# Mutating a nanobody against phosphopantetheine adenylyltransferase

The target was phosphopantetheine adenylyltransferase: MKRAVYAGSFDPITNGHIDVVERSLRFLDRIVIAVSRNPAKNPLFTVKERVSLIRSVFDGRDEIEVTTFDGLLVDFLDRIGIPLIIRGLRAVSDFEYEFQMALTNRKLRPSTDTLFLMPGQQYFYVSSSVVKEIAALGGSISCFVPAQVEQALKRKLHTVRGGYACRHRNDGTQRAGSARTGTAGNCGSRR

The starting nanobody, numbered sequentially along its chain: QVQLQESGGGSVQAGGSLRLSCVASGSDFRVLLMDWYRQAPGKQRELVAGIFADGVTDYGDFVKGRFTISRDNAKNTVYLQMDSLKPEDTAVYYCAAIIRPRGEDPRLYWGHGTQVTVSS

Structure prediction before any mutation:
């Protein structure tokens, strides 16, 4: 059974993260999504909320397990007997950091290896930080996150700021002329 | 088609209690997230409480422990127990849910609302 760990903050999970999970399952039988309990700078969602969101995204998927960890990732990998780390790779600056982390993890646990996966081109610049920033400014994020994540963001930003209204996405702006075709191209576009 | 229906609204005196219910109905769907929102005249709609399928909850700051959200997954129903009601809680209360119909992506559904009136 081929298994790997996809670890991160997921504050919140985005379509970029989801795409990496789906791509990894082309090579793997199972994936463990491990939400870090380590302190983050200014988290929007609690660890429990992040886990709940991820579970709702992958509802009904037995090949996907969602859990948490704290401390060193390699110690977690050792505890659960999984030697493989999945990382998404989106930008050149991220590559230098990810390379250093992969080397460090292997030095700490020599049996550990890291697989890097690039998300689809449409998600290359999608990050939790960008999504949160767009949403805080009242912009549409439906192209970047699933519906339950979008709703959860609206809840949190309204609670955090007290001023932002939840905005229902309807009518013509959701049909902007993006390059999407067929049934897959729904975001900001039709058909 | 999936529909949401609120019930349990009404008039009460300050300090009183009400229990709102919201039922999701239709064929072959899963409820992922359920929320209560409220909107007073001339004001923006605001979160009252939300609950995930696994029971994790969130509350608006103004709730201050007075309201409790719960859900019965077997009945696709969410409840809002509202205690220690104040005149400023007067609003239309809306149920909102993220629901996945069989074979489709999850979508946001809104109920029609139920009036809560708290007299001093």
């Amino acid at each position: 059974m081929k298994r790997a760990v996809y670890a991160g903050s997921f504050d919140p999970i985005t379509n970029g993260h989801i795409d990496v999970v789906e791509r990894s399952l082309r090579f793997l039988d199972r994936i463990v999504i491990a939400v870090s309990r380590n302190p983050a700078k200014n988290p929007l969602f609690t660890v429990k909320e992040r886990v709940s969101l991820i579970r709702s995204v992958f509802d009904g998927r037995d090949e996907i397990e969602v859990t948490t960890f704290d401390g060193l990732l390699v110690d977690f990998l050792d505890r659960i007997g999984i030697p493989l780390i999945i990382r998404g790779l989106r930008a050149v600056s991220d590559f230098e950091y990810e390379f250093q982390m992969a080397l460090t993890n292997r030095k700490l646990r020599p049996s550990t290896d890291t697989l890097f996966l690039m998300p689809g081109q449409q998600y290359f610049y999608v990050s939790s930080s960008v999504v949160k920033e767009i949403a805080a400014l009242g912009g549409s994020i439906s192209c970047f996150v699933p519906a339950q994540v979008e709703q959860a963001l609206k809840r949190k930003l309204h609670t955090v700021r007290g001023g932002y209204a939840c905005r229902h996405r309807n009518d013509g702006t959701q049909r902007a002329g993006s390059a999407r075709t067929g049934t897959a191209g729904n975001c900001g576009s039709r058909r | 088609q999936v529909q949401l229906q609120e019930s349990g609204g009404g008039s009460v005196q300050a300090g009183g209690s009400l229990r709102l219910s919201c039922v999701a109905s239709g064929s072959d769907f899963r409820v992922l997230l359920m929320d209560w929102y409220r909107q007073a005249p001339g004001k923006q709609r605001e979160l009252v409480a939300g609950i995930f399928a696994d029971g994790v909850t969130d509350y608006g700051d103004f709730v201050k422990g007075r309201f409790t959200i719960s859900r019965d997954n077997a009945k696709n129903t969410v409840y809002l127990q509202m205690d220690s009601l104040k005149p400023e809680d007067t609003a239309v209360y809306y149920c909102a849910a993220i629901i996945r119909p069989r074979g489709e992506d999850p979508r946001l559904y809104w109920g029609h609302g139920t009036q809560v009136t708290v007299s001093s």

All structures and binding effects here were computed, not measured.

## Leu32Phe + Leu108Tyr

We began with Leu32Phe + Leu108Tyr, which showed sharply reduced predicted binding. The binder's Leu32, in CDR1, had rested against target Asp59, and Leu108, in CDR3, against target Gln151. With aromatic rings at both positions, no reliable pose emerged, perhaps because of crowding. We kept the starting sequence as our working design.

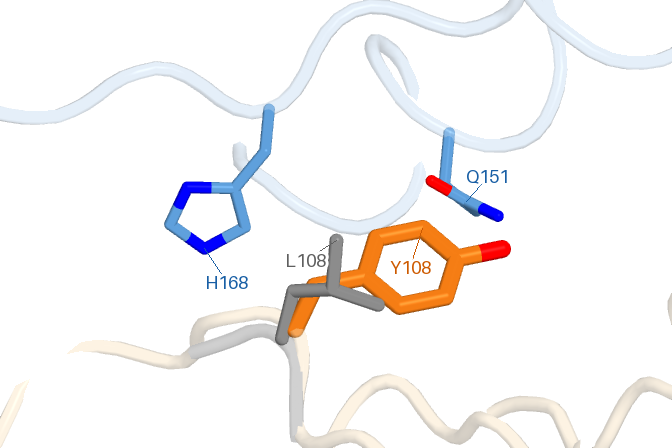
Leu108Tyr laid onto the earlier pose, with the old side chain gray, the new one orange, and target Gln151 and His168 blue. Here and below, any dashes link polar atoms that lie close in one sampled model; the description keeps to bonds found in a majority of the models.

## Arg30Lys + Asp35Asn

Introduced into this binder, Arg30Lys + Asp35Asn was a major predicted setback. In CDR1, Arg30 had formed a salt bridge with target Asp59, while Asp35 bridged to target Arg155 and hydrogen-bonded to Gln151. Lysine kept its position's charge and asparagine did not, but without a dependable pose we could not apportion blame.

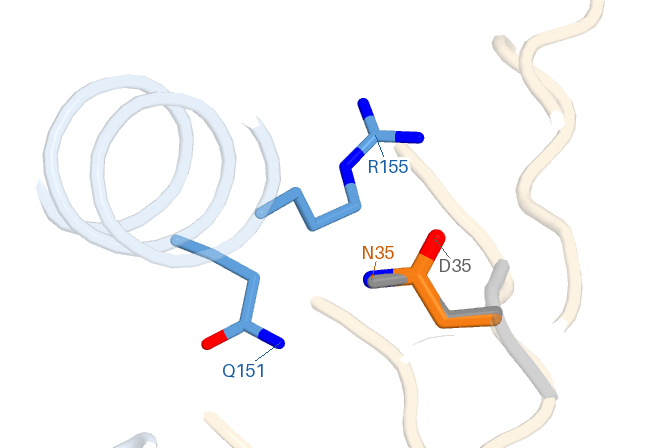
Asp35Asn laid onto the earlier pose, beside target Gln151 and Arg155.

## Asp35Asn

Asp35Asn alone appeared to compromise modelled binding severely, and again left the placement uncertain. Asparagine is about the size of aspartate and can still hydrogen-bond, so the likely loss was the negative charge facing target Arg155.

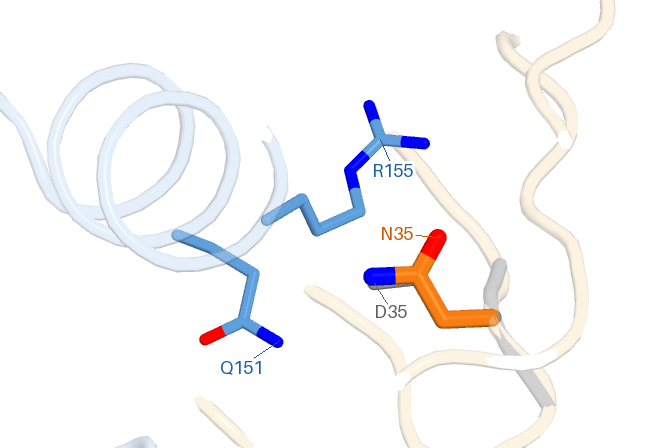
The lone Asp35Asn mutation on the earlier pose, with target Gln151 and Arg155.

## Phe52Asn + Asp54Thr

The Phe52Asn + Asp54Thr variant was predicted to bind far less avidly than the working design. In CDR2, Phe52 had covered target Ser52 and Leu53, and Asp54 had hydrogen-bonded to that same serine. No convincing complex formed. Losing the ring's nonpolar surface was one plausible cause, though either mutation could have contributed.

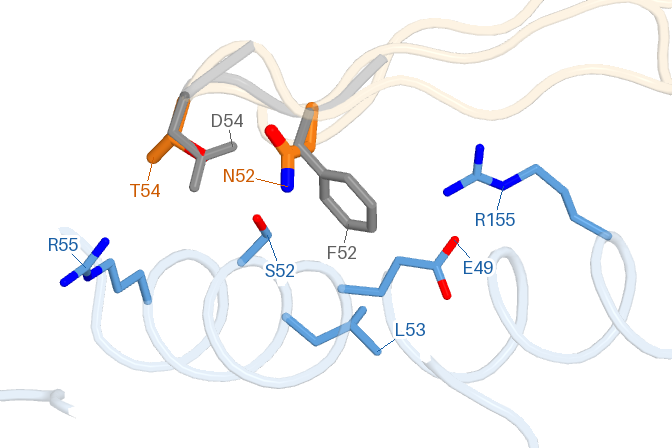
Phe52Asn + Asp54Thr laid onto the earlier pose, near target Glu49, Ser52, Leu53, Arg55 and Arg155.

## Leu32Ser + Leu108Ser

Predicted binding after Leu32Ser + Leu108Ser was greatly improved. The leucines had contacted target Asp59 and Gln151, whereas Ser32 only grazed target Ser56 and Gln148, and Ser108 brushed Gln174, Arg175 and Ala176.

The nanobody shifted, bringing its Leu33 and Pro106 against target Gln148, while giving up the Val56 contact with target Lys48 and the Arg100 salt bridge to target Asp59. Smaller side chains may have let it settle into a better fit. This became the working design.

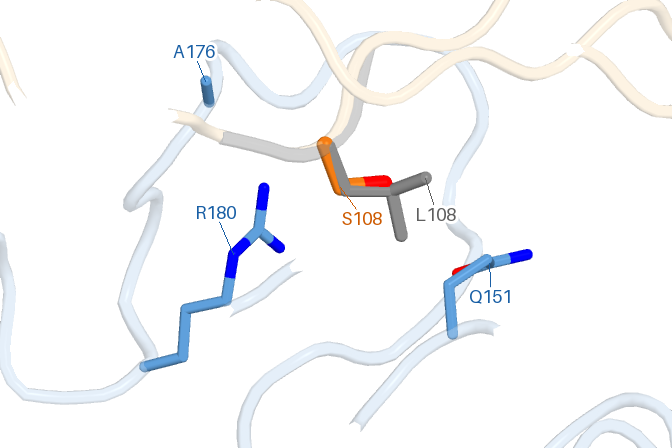
Leu108Ser, with the old binder laid onto the new pose, near target Gln151, Ala176 and Arg180.

## Asp54Glu + Asp58Asn + Arg107His + Tyr109His

The Asp54Glu + Asp58Asn + Arg107His + Tyr109His variant showed much weaker computed binding. Binder Asp54 had hydrogen-bonded to target Ser52, and Asp58 had paired with target Lys156 while sitting near the like-charged Glu49. In CDR3, Arg107 had skimmed target Ala147 and Gly177, and Tyr109 had lain against Ala176. The new pose was too uncertain to identify a cause.

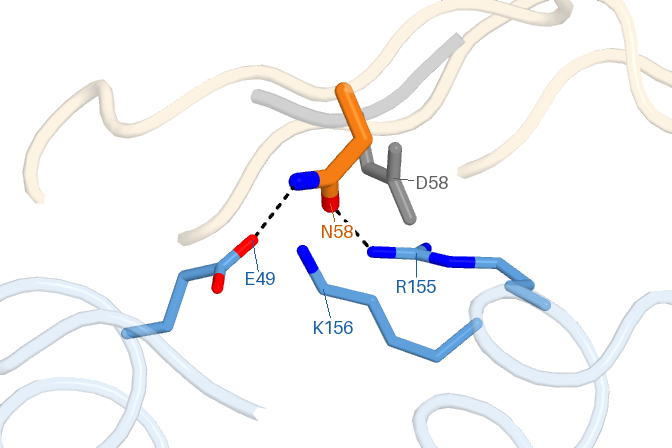
Asp58Asn beside target Glu49, Arg155 and Lys156.

## Asp35Phe + Arg100Thr

Asp35Phe + Arg100Thr was a large setback for predicted binding, with no trustworthy pose. Binder Arg100, in CDR3, had only fringed target Val57 and Gln148. Suspicion therefore fell on position 35, where phenylalanine could supply neither the salt bridge to target Arg155 nor the hydrogen bond to Gln151.

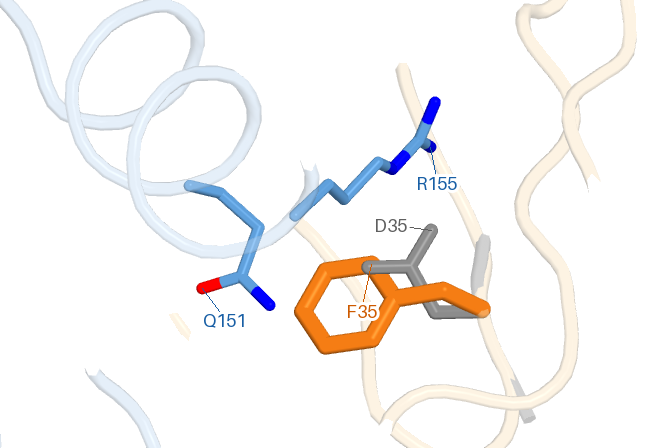
Asp35Phe laid onto the earlier pose, facing target Gln151 and Arg155.

## Leu33Met

Leu33Met appeared to boost modelled binding. This CDR1 leucine had contacted target Gln148, Gln151 and Arg155, and methionine met the same glutamines along with Ala152. As the pose adjusted, binder Asp35 nestled against target Arg155, and binder Phe52 and Val56 reached target Glu49. The flexible, unbranched side chain probably suited this helical surface better. We carried Met33 forward.

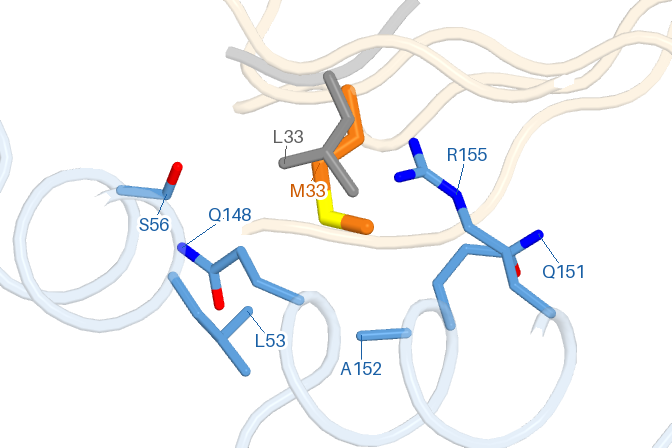
Leu33Met among target Leu53, Ser56, Gln148, Gln151, Ala152 and Arg155.

## Pro106Ala

The Pro106Ala variant was predicted to bind about as well as the working design. The CDR3 proline had leaned on target Gln148, while alanine merely brushed it and Ala147. The pose moved, and binder Phe52 lost touch with target Glu49. Neither contact seemed essential, and we retained proline.

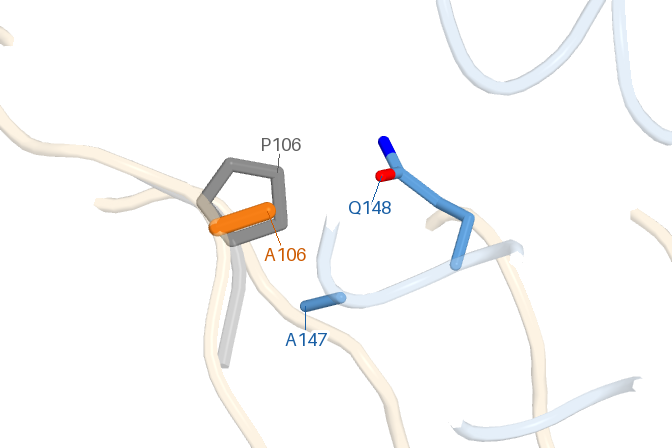
Pro106Ala beside target Ala147 and Gln148.

## Val56Asp

Computed binding after Val56Asp was sharply reduced. The CDR2 valine had sat against target Glu49 and Ser52, and with aspartate there the nanobody found no reliable placement. A negative charge so close to a glutamate was probably repelled.

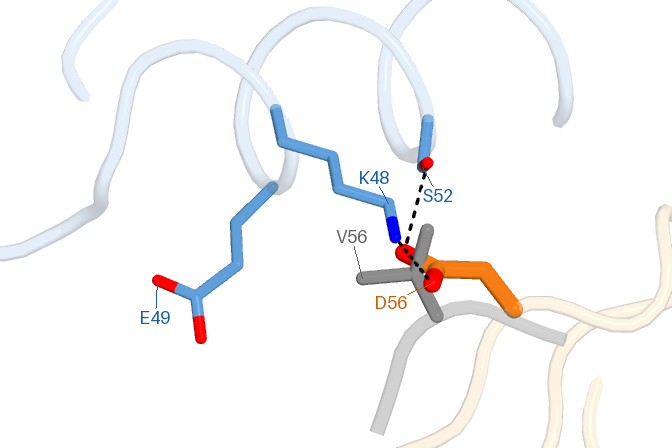
Val56Asp near target Lys48, Glu49 and Ser52.

## Ile98Glu

The Ile98Glu variant showed greatly reduced predicted binding and no credible pose. Ile98, in CDR3, had fitted against target Ala147, Gln148 and Gln151. Those uncharged residues offered no countercharge, so burying a glutamate there was probably costly.

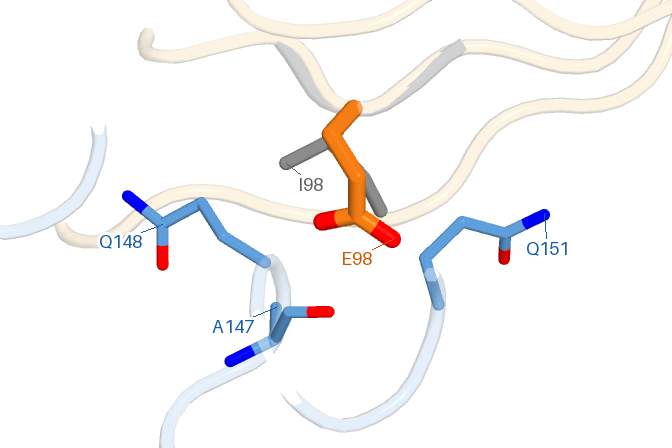
Ile98Glu laid onto the earlier pose, against target Ala147, Gln148 and Gln151.

## Arg30Pro + Ile51Phe + Phe52Tyr + Pro106Trp

Arg30Pro + Ile51Phe + Phe52Tyr + Pro106Trp was a major predicted setback. Much survived: binder position 51, in CDR2, kept its backbone hydrogen bond to target Arg155, Tyr52 still covered target Glu49, Ser52 and Leu53, and Trp106 still met target Gln148. But Pro30 lost the salt bridge to target Asp59.

In the shifted pose, binder Met33 and Asp54 gained contact with target Arg155 and Ser52, respectively, while binder Val56 left target Glu49. The missing salt bridge was a plausible cause, though it was not isolated.

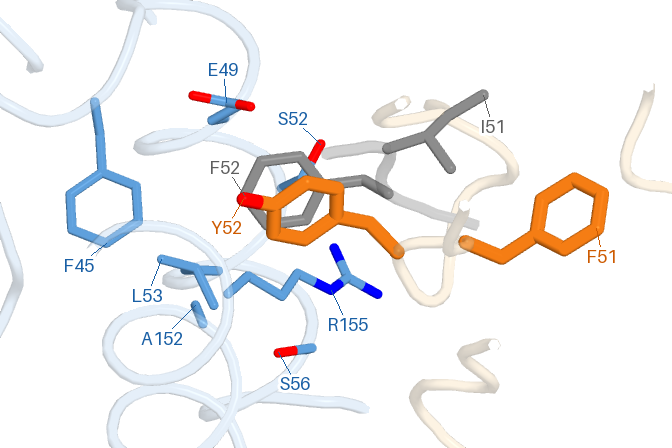
Phe52Tyr and Ile51Phe near target Phe45, Glu49, Ser52, Leu53, Ser56, Ala152 and Arg155.

## Ile98Leu

Ile98Leu appeared to compromise modelled binding, though less drastically than glutamate had. The pose shifted, and leucine kept isoleucine's contacts with target Ala147 and Gln148 but missed Gln151. Since these side chains are isomers, shape seemed to matter here as well as hydrophobicity.

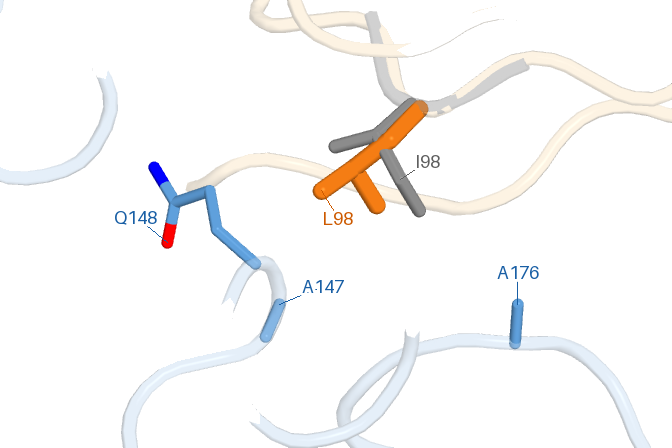
Ile98Leu, with the old binder laid onto the new pose, near target Ala147, Gln148 and Ala176.

## Asp58Thr + Asp105Gln + Pro106Tyr + Arg107His

The Asp58Thr + Asp105Gln + Pro106Tyr + Arg107His variant was predicted to bind more avidly than the working design. With a shift in pose, binder Thr58 gave up the salt bridge to target Lys156 but replaced a like-charge encounter with Glu49 by a hydrogen bond. Tyr106 kept the contact with target Gln148 and added a hydrogen bond to Asp59.

Binder position 105 made no lasting contact before or after, and His107 grazed target Ala147, as arginine had, plus Gly182. Hydroxyl groups facing acidic residues offered a reasonable explanation, although no mutation could take sole credit. We carried the whole set forward.

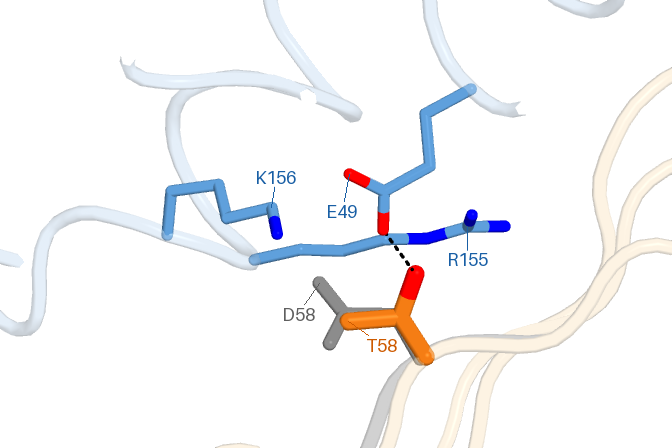
Asp58Thr beside target Glu49, Arg155 and Lys156.

## Met33Leu + Val56Ile + Tyr106Lys + Tyr109Ser

Predicted binding after Met33Leu + Val56Ile + Tyr106Lys + Tyr109Ser was much reduced, and the pose was unresolved. Binder Met33 had spanned target Gln148, Gln151, Ala152 and Arg155, while Val56 had touched target Lys48, Glu49 and Ser52. Binder Tyr106 had engaged target Asp59 and Gln148, and Tyr109 had no steady partner. Undoing Met33 and losing the ring at 106 may both have hurt.

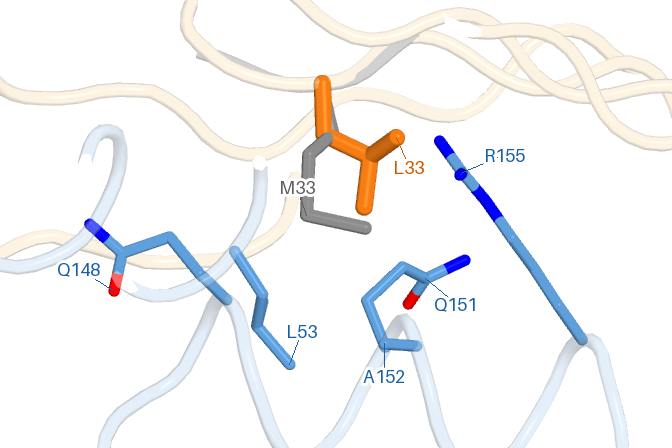
Met33Leu laid onto the earlier pose, among target Leu53, Gln148, Gln151, Ala152 and Arg155.

## Ser32Phe + Thr58Asp + His107Arg + Ser108Leu

The Ser32Phe + Thr58Asp + His107Arg + Ser108Leu variant showed far weaker computed binding. Where the serines had made only glancing contacts, Phe32 pressed against target Ser52, Leu53, Ser56 and Gln148, and Leu108 against Gln151. Binder Asp58 traded the hydrogen bond to target Glu49 for contact with Arg155, and Arg107 approached the like-charged target Arg175.

The pose shifted. Binder Tyr37, Phe52 and Arg100 gained target Val160, Arg155 and Asp59, respectively. However, binder Met33 left target Gln148, binder Asp35 lost its close fit against target Arg155, and binder Ile51 lost its backbone bond to that arginine. Added bulk may have displaced these central contacts.

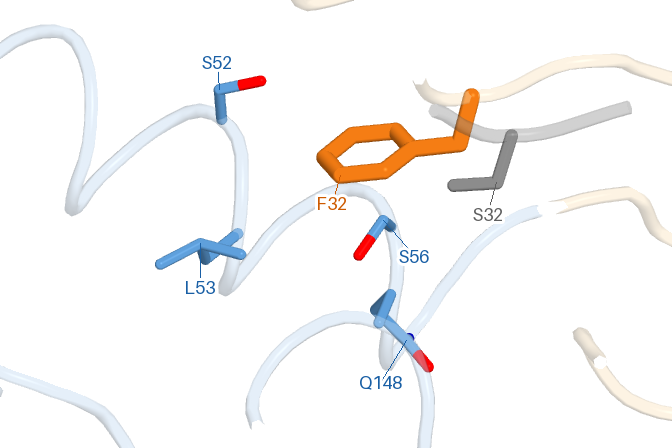
Ser32Phe against target Ser52, Leu53, Ser56 and Gln148.

## What the predictions favored

The best design overall carried Leu32Ser + Leu33Met + Asp58Thr + Asp105Gln + Pro106Tyr + Arg107His + Leu108Ser. It had a confidently modelled interface and was predicted to bind far better than the start.

Its sequence was: QVQLQESGGGSVQAGGSLRLSCVASGSDFRVSMMDWYRQAPGKQRELVAGIFADGVTTYGDFVKGRFTISRDNAKNTVYLQMDSLKPEDTAVYYCAAIIRPRGEQYHSYWGHGTQVTVSS

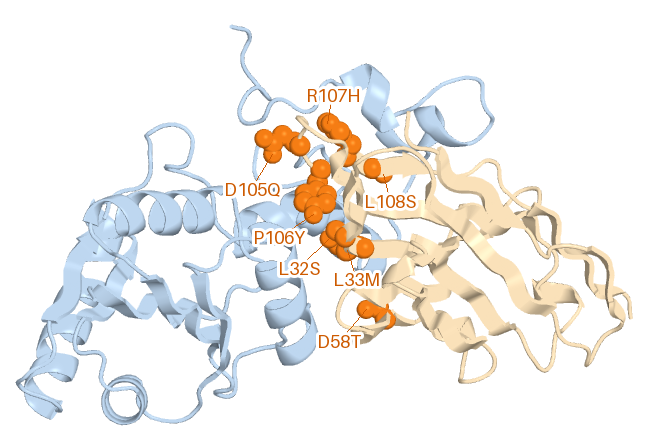
The whole final complex, with the target pale blue, the binder pale orange, and side chains that differ from the start as orange spheres.

On the target helix bearing Gln148, Gln151 and Arg155, the predictions favored a negative charge at binder position 35, flexible methionine at 33 and isoleucine at 98. The binder's framework Tyr37 and Leu47, and the backbone of Ile51, supported that patch.

Around target Glu49, Ser52 and Leu53, the preferred binder offered an aromatic ring at 52, a hydrogen-bonding aspartate at 54, a small nonpolar residue at 56 and neutral threonine at 58. Target Asp59 was met by binder Arg30 and Tyr106. Several of these preferences rested only on combined mutations.

The predictions argued against removing the binder's charge at 35, placing acids at 56 or 98, and putting bulky residues at both 32 and 108, where a pair of serines fared best.